Substitutions in a minibinder against a Tox-ART-HYD1 protein

The target was a Tox-ART-HYD1 domain-containing protein from Pseudomonadota, and the sequence used may represent just one domain of it.

Target sequence: MKTLHHYTSEEGHAGIIQSKSLRPSLRANNPKDARFGDGQYSSDILPGTKRPGQLSMLFFGMPFAGRRFTHYVSIDTKGLDVVFGRQSVYVVKNSGPLDISKRLVANGKN

Starting binder, a helical miniprotein of 87 residues: NRMRRRIRRLLREKFRDREIRRRFLRFLRRFRRLFRRRLRQTGSEREALKIAFDEMDDEAFHLAETEEEEEDMNEVFKEFLRLLPAE

Structure prediction before any mutation:
């Protein structure tokens, strides 16, 4: 699987595009955000196919966090260490920021 | 009933903004009515919940405006869902 999609808020999207960098979810910072290990959490769900509330239910387990899933950043993961977490959830194993300046496939509103 | 009083108490504890409390309570009432209708139609709690979520996800999206509200609504909604099948 080459292309994965990082779903994020409007603010998160702006920060990622400005920095061209994805911050990892780290177990040391919050174990619940890194249930499948340290790294960049992403999905194979295509942008535009599920509404933010549906993504909130799918990823967060409750429907009220849709603001976290209004935008997306699609990245080329070729050469990265990608592991399966659970259905629709993949982790780019990494302890630090991921430079996406040469990996950015698409981005925008979901 | 006791569920209604418990949920209203939780709402007052978690949300200072009266308008947010009113909107969320309206959401919960509509969710319960939809769940009950679908439960009668399908005979399955699992299916009734799935249908109710799918029909009301957009309304849920517009309720919480902050991360704190999201977390608090999740806590109240978990308790609401725990109480819902006993009705």
């Amino acid at each position: 699987m080459k292309t994965l999609h990082h779903y994020t808020s409007e603010e998160g999207h702006a920060g990622i595009i400005q920095s061209k960098s994805l911050r990892p979810s780290l177990r040391a910072n919050n174990p619940k955000d890194a249930r499948f290990g340290d790294g960049q959490y992403s999905s194979d769900i295509l942008p535009g196919t599920k509404r933010p509330g549906q993504l909130s239910m799918l990823f967060f387990g409750m429907p009220f966090a849709g603001r976290r899933f209004t935008h997306y950043v699609s990245i080329d993961t070729k050469g990265l260490d990608v592991v399966f977490g659970r259905q629709s959830v993949y982790v780019v194993k990494n302890s630090g920021p991921l430079d996406i300046s040469k990996r950015l496939v698409a981005n925008g509103k979901n | 009933n006791r569920m209604r009083r418990r949920i209203r108490r939780l709402l007052r504890e978690k949300f200072r903004d009266r308008e947010i409390r009113r909107r969320f309570l309206r959401f919960l009432r509509r969710f319960r009515r939809l769940f009950r209708r679908r439960l009668r139609q399908t005979g399955s709690e699992r299916e009734a919940l799935k249908i109710a979520f799918d029909e009301m996800d957009d309304e849920a999206f517009h309720l919480a405006e902050t991360e704190e509200e999201e977390e608090d609504m999740n806590e109240v909604f978990k308790e609401f869902l725990r109480l819902l099948p006993a009705e």

The site lay mainly between target Lys50 and Thr70. There, a largely hydrophobic loop of Met62, Pro63, Phe64 and Ala65 ran between short helical segments, with the basic Arg51 on one side and Arg67 and Arg68 on the other. All structures and binding effects here came from computation, and none was measured. Each design was made from, and compared with, the best one so far, called the template.

1. The first design put aspartate in place of Glu67, leucine in place of Glu70 and tryptophan in place of Phe77, all in binder helix 4. Glu67 had grazed target Arg68, Glu70 had salt-bridged to it and touched target Ala65, and Phe77 had covered target Met62, Pro63 and Phe64. Predicted binding was essentially unchanged, and the starting binder remained the template. The aspartate took over the salt bridge, the leucine lay against target Phe64 and Ala65, and the tryptophan kept the old ring's partners, so gains and losses may have balanced.

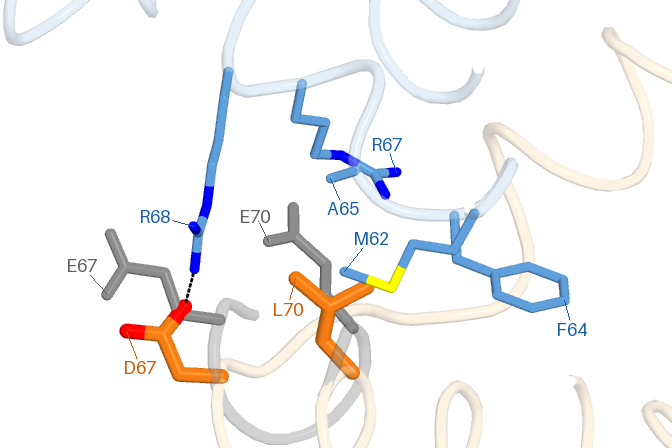
Leucine in place of binder Glu70 and aspartate in place of Glu67, with old side chains gray, new ones orange and target residues, including Phe64, Ala65 and Arg68, blue. The close-ups each come from a single predicted structure, whose polar contacts are dashed; the discussion ignores those that don't recur across predictions.

2. Glutamine went in place of Glu65, a residue in the loop between binder helices 3 and 4 that only brushed target Arg67. Predicted binding was much stronger, and this became the template. The glutamine itself made hardly any contact, but binder Glu70 and Asn74 gained hydrogen bonds to the backbone of target Arg67 and Phe64, respectively. The salt bridge to target Arg68 and a hydrogen bond to target Arg51 were lost. Removing a charge from this acidic stretch may have let helix 4 settle differently.

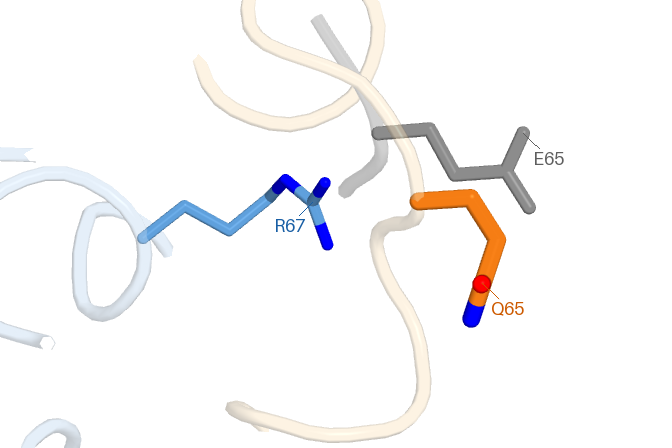
Glutamine in place of binder Glu65, beside target Arg67.

3. Leucine was tried in place of Met73, which rested against target Phe64 from binder helix 4. The result was much weaker predicted binding. Leucine still touched the ring, but binder Glu70 slipped from target Arg67 back to Arg68. A branched side chain may have fitted less comfortably than flexible methionine.

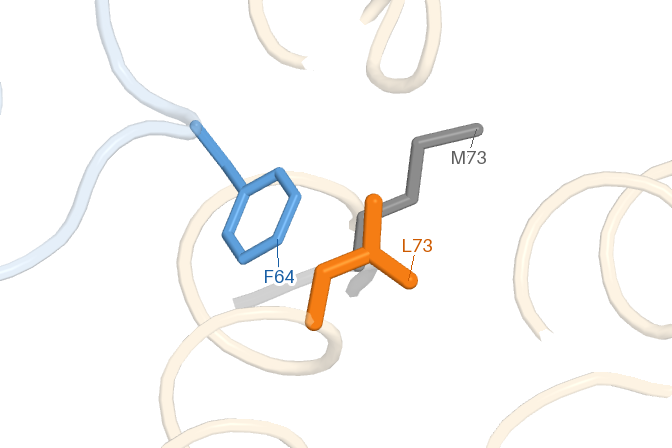
Leucine in place of binder Met73, beside target Phe64.

4. Also in helix 4, tryptophan went in place of binder Asn74, which had touched target Met62 and Phe64 and hydrogen-bonded to the latter's backbone. Predicted binding became far weaker. Tryptophan reached only target Met62, suggesting that bulk could not replace a small, well-placed amide.

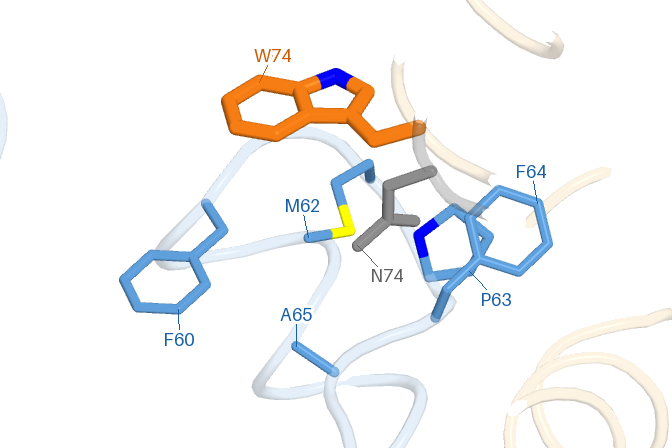
Tryptophan in place of binder Asn74, near target Met62, Pro63 and Phe64.

5. This design had arginine in place of Asp57 in binder helix 3, where the aspartate had paired with target Arg51 and lain against target Gly53 and Gln54. Binding was predicted to be much weaker, and no reliable bound arrangement emerged. A long, positive side chain probably turned attraction to the target arginine into repulsion.

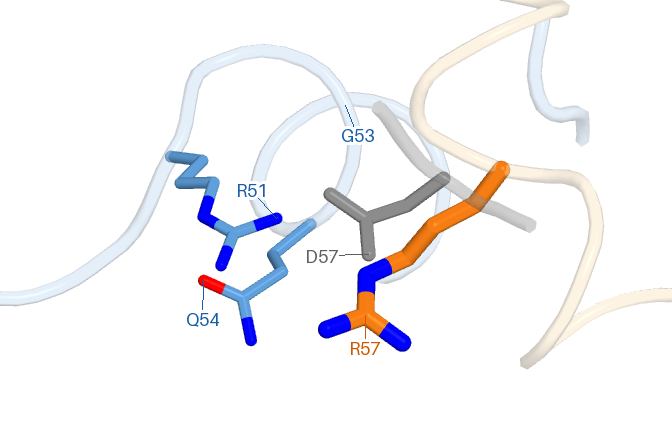
Arginine in place of binder Asp57, with target Arg51, Gly53 and Gln54.

6. The binder received serine in place of Ala60, asparagine in place of Phe61 and serine in place of Met73. From helix 3, Ala60 had touched target Pro63 and Phe64, and Phe61 had spanned target Pro52, Gly66, Arg67 and Thr70. Met73 had also met target Phe64. Predicted binding was far weaker, with the complex too uncertain to interpret. Lost hydrophobic surface was the likely cause, though no single substitution could be blamed.

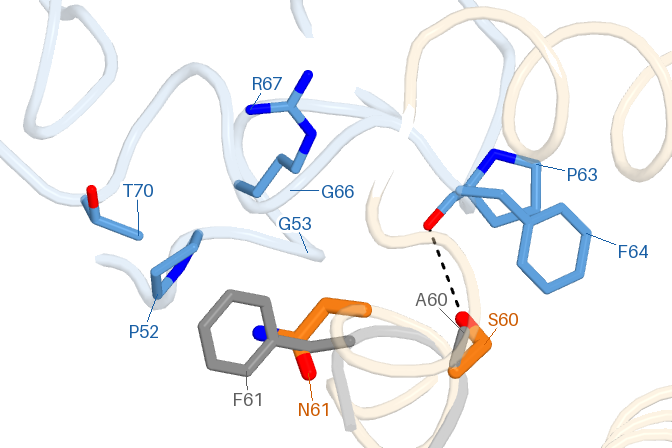
Asparagine in place of binder Phe61 and serine in place of Ala60, with target Pro52, Pro63, Phe64 and Arg67.

7. Threonine was put in place of binder Phe77, the ring lying across target Met62, Pro63 and Phe64. This gave weaker predicted binding. Threonine kept the methionine and phenylalanine contacts but missed the proline, presumably because it was too short to cover the loop.

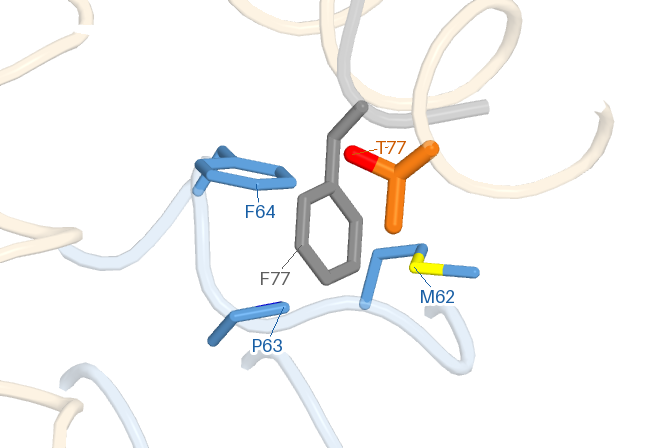
Threonine in place of binder Phe77, near target Met62, Pro63 and Phe64.

8. In binder helix 2, aspartate went in place of Phe24 and asparagine in place of Phe27. Both rings had leaned on target Phe64. Much weaker binding was predicted, and the binder could not be placed with confidence. Together, the polar residues probably spoiled the pocket around that target ring, and perhaps the binder's own packing.

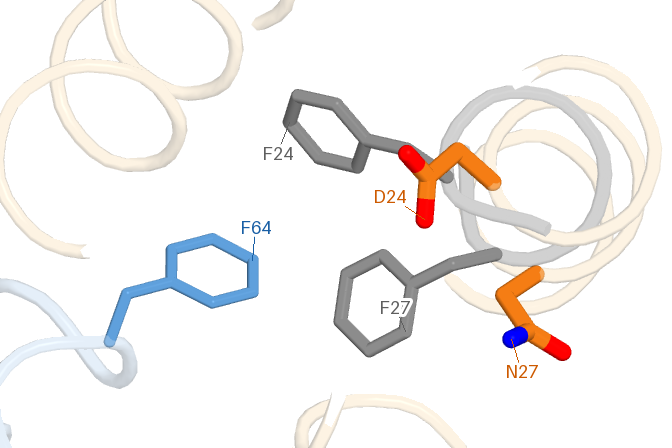
Aspartate in place of binder Phe24 and asparagine in place of Phe27, with target Phe64.

9. Asparagine was tried in place of binder Phe77, the helix 4 partner of target Met62, Pro63 and Phe64. Predicted binding came out much weaker. Only the contact with target Phe64 survived, consistent with a small polar amide being a poor match for a nonpolar patch.

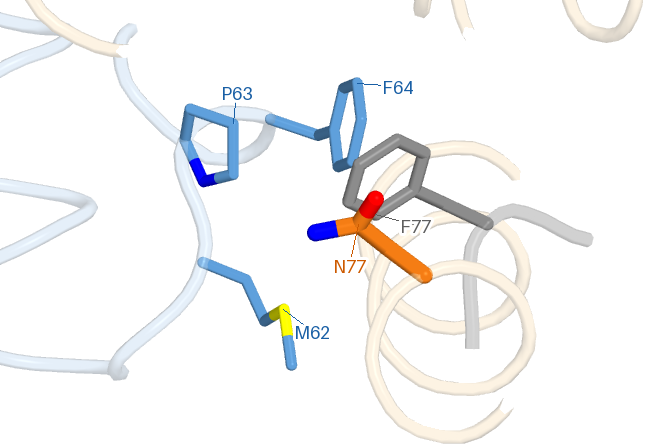
Asparagine in place of binder Phe77, near target Met62, Pro63 and Phe64.

10. This binder carried leucine in place of Ile20, glutamate in place of Gln65 and phenylalanine in place of Met73. Ile20, in helix 2, had made no lasting target contact, while Gln65 had skimmed target Arg67 and Met73 had pressed on target Phe64. Predicted binding was far weaker. The new residues had the same partners as the old, but both hydrogen bonds gained in design 2 disappeared. Undoing that design's substitution probably contributed, although the other two may also have mattered.

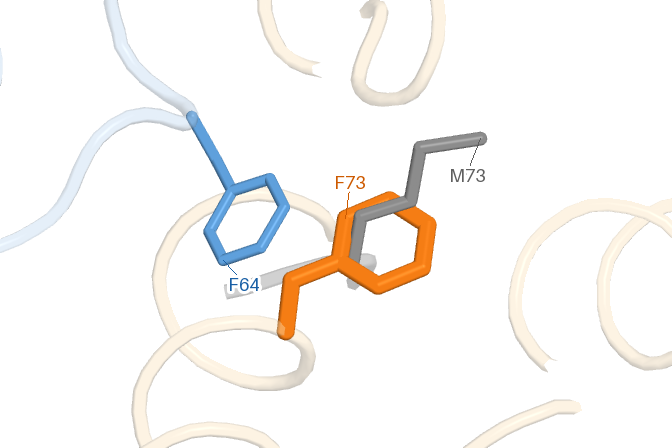
Phenylalanine in place of binder Met73, beside target Phe64.

11. Lysine went in place of binder Phe24, glutamate in place of Leu63 in helix 3, and arginine in place of Gln65. The first two positions had contacted target Phe64, and the third had just reached target Arg67. Binding was predicted to be weaker. The lysine found no consistent partner, the glutamate stayed against the ring, and the new arginine sat near target Arg67. Charge beside a hydrophobic ring and repulsion between arginines were both plausible costs.

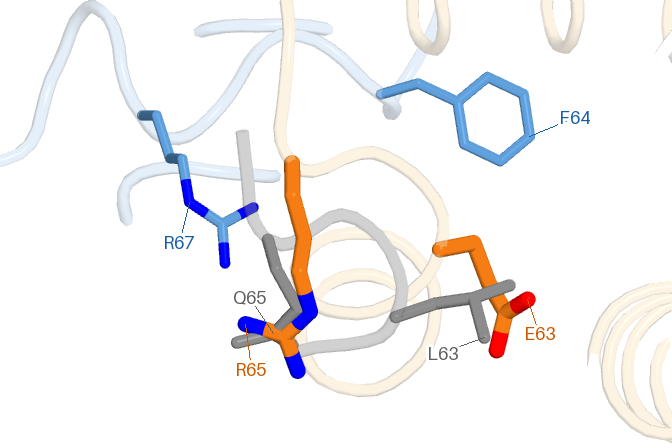
Glutamate in place of binder Leu63 and arginine in place of Gln65, near target Phe64 and Arg67.

12. The next design combined tyrosine in place of binder Phe27, which had touched target Phe64, with asparagine in place of Phe53, which had met target Met57 and Pro63 from helix 3. Predicted binding was stronger, and both substitutions joined Gln65 in the template. Tyrosine preserved the ring contact. Asparagine stayed against target Met57 and hydrogen-bonded to the backbone of target Gly53, while binder Asp54 gained hydrogen bonds to target Arg51 and Gln54. This polar network may explain the gain, but neither substitution was tested alone.

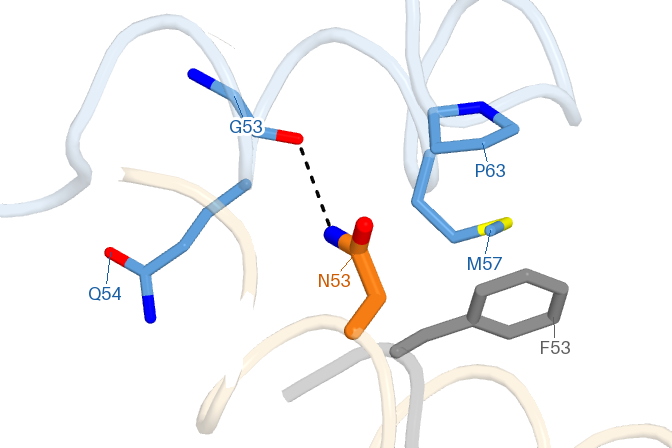
Asparagine in place of binder Phe53, near target Gly53, Gln54, Met57 and Pro63.

13. Binder helix 3 took threonine in place of Asp54, lysine in place of Asp57 and histidine in place of Phe61. Both aspartates had engaged target Arg51 and Gln54, and the ring had sat among target Pro52, Gly66, Arg67 and Thr70. Predicted binding was much weaker, with no dependable model of the complex. As in design 5, a positive charge facing target Arg51 was a likely contributor.

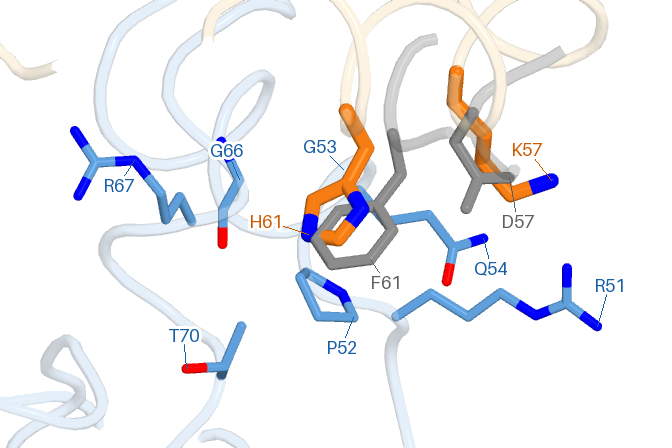
Histidine in place of binder Phe61 and lysine in place of Asp57, with target Arg51, Pro52, Gln54 and Arg67.

14. Glutamine in place of binder Asp57, the salt-bridge partner of target Arg51, came with tryptophan in place of Lys78, which had touched target Met62 from helix 4. The pair made predicted binding far weaker. Both new residues hydrogen-bonded to the target backbone, glutamine at Gly53 and tryptophan at Gly61. Those bonds apparently could not repay the lost charge pair and packing.

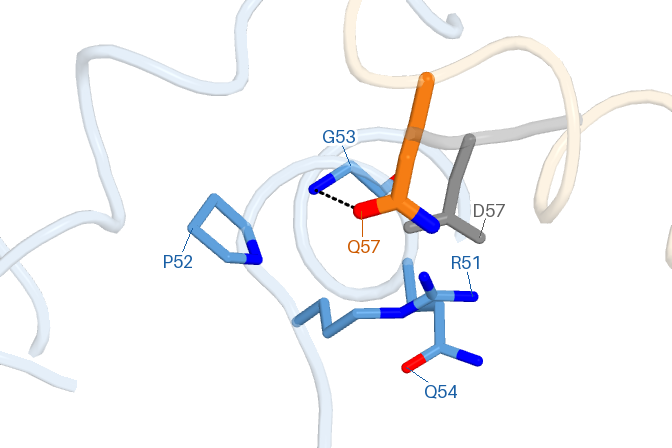
Glutamine in place of binder Asp57, near target Arg51, Gly53 and Gln54.

15. Glutamine went in place of binder Phe77, which still covered target Met62, Pro63 and Phe64. Much weaker predicted binding followed. Although longer than asparagine, glutamine likewise reached only target Phe64, suggesting that the position needed a broad nonpolar face.

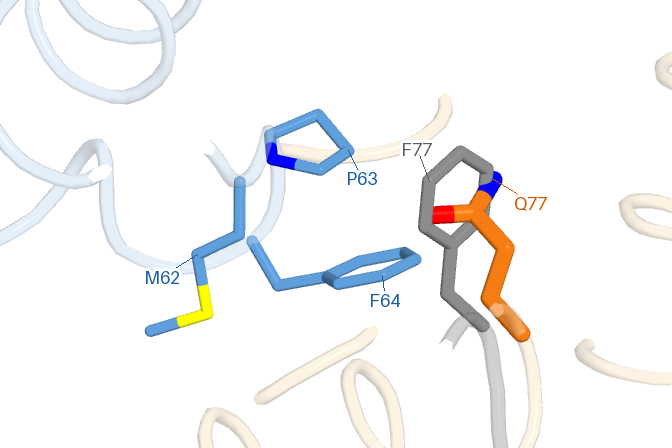
Glutamine in place of binder Phe77, near target Met62, Pro63 and Phe64.

16. This binder had leucine in place of Phe24, glutamate in place of Asp58 and alanine in place of Glu70. Phe24 had touched target Phe64, and Asp58, in helix 3, had lacked a regular partner. Glu70 had lain along target Phe64, Ala65 and Arg67, holding the last by a salt bridge and a hydrogen bond. Predicted binding was stronger, and all three entered the template. The leucine, the alanine and now binder Ala64 contacted target Phe64, while Glu58 formed a salt bridge with target Arg51. Glutamate's extra reach may have helped, though its share could not be separated.

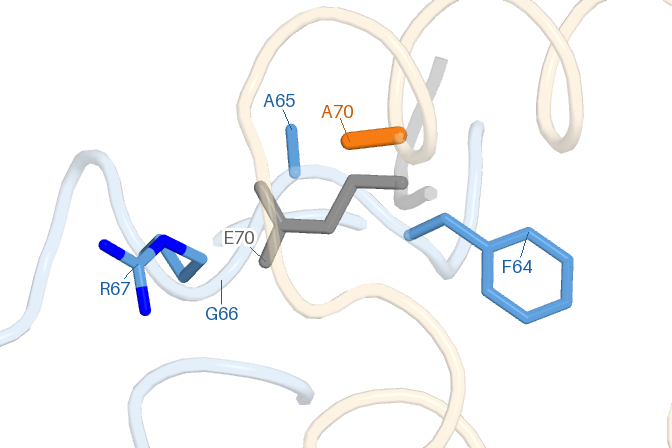
Alanine in place of binder Glu70, near target Phe64, Ala65 and Arg67.

17. Glutamine was put in place of binder Tyr27, a helix 2 neighbour of target Phe64. Predicted binding turned out far weaker. Glutamine scarcely reached the ring, and binder Asp57 lost its salt bridge to target Arg51. The aromatic side chain may have helped position the wider interface.

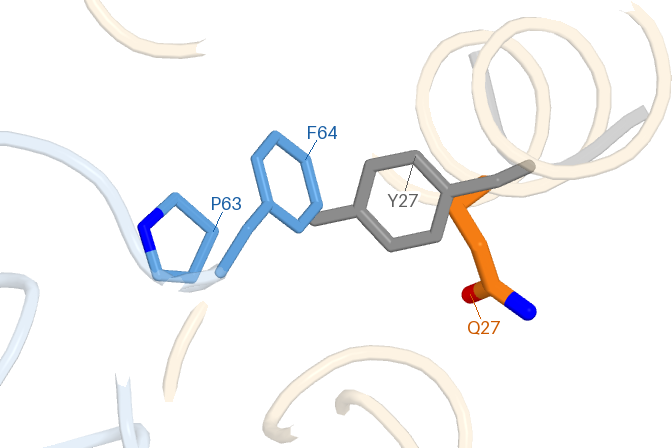
Glutamine in place of binder Tyr27, near target Pro63 and Phe64.

18. Histidine went in place of binder Tyr27, isoleucine in place of Ala60 and arginine in place of Leu63. All three originals had bordered target Phe64, with the alanine also touching target Pro63. Binding was predicted to be much weaker. Histidine and isoleucine still met the ring, but arginine made no lasting contact, and binder Phe61 shifted off target Pro52 toward Pro63 and Phe64. Extra bulk at position 60 may have displaced the helix, though this was not isolated.

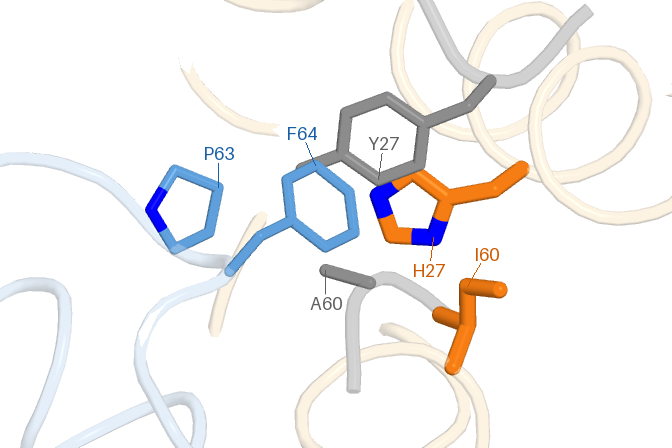
Isoleucine in place of binder Ala60 and histidine in place of Tyr27, near target Pro63 and Phe64.

Design 16 was the best overall, with a confidently modelled interface and much stronger predicted binding than the starting binder. Its accumulated substitutions were Leu24, Tyr27, Asn53, Glu58, Gln65 and Ala70.

Final sequence: NRMRRRIRRLLREKFRDREIRRRLLRYLRRFRRLFRRRLRQTGSEREALKIANDEMDEEAFHLAQTEEEAEDMNEVFKEFLRLLPAE

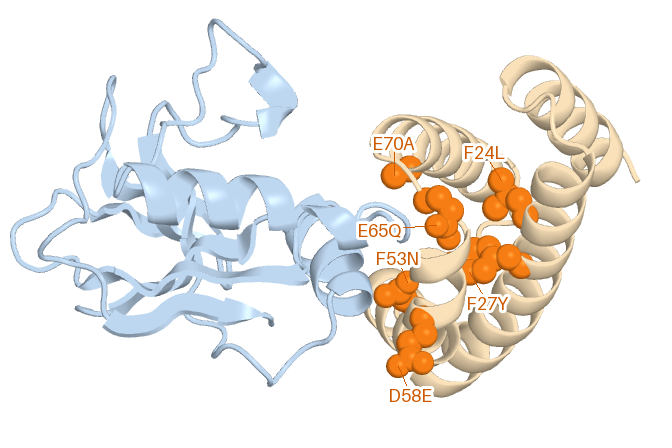
The whole final complex, with the target pale blue, the binder pale orange and side chains that differ from the start as orange spheres.

The predictions favored a mostly hydrophobic pocket around target Phe64. On the binder, that meant aromatic rings at 27 and 77, methionine at 73, nonpolar residues at 24 and 63, a small alanine at 60, and Asn74 bonding to the target backbone, with Phe61 covering the adjacent patch. Around target Arg51, Gly53 and Gln54, they favored binder acids at 54, 57 and 58 alongside Asn53. Near target Arg67, they preferred neutral glutamine at binder position 65 and accepted alanine at 70.

Single substitutions supported the preferences at binder positions 27, 57, 65, 73, 74 and 77, while the rest came from combined changes. The predictions argued against positive charge facing target Arg51, small polar residues replacing the binder's rings at 27 and 77, leucine at 73 and tryptophan at 74.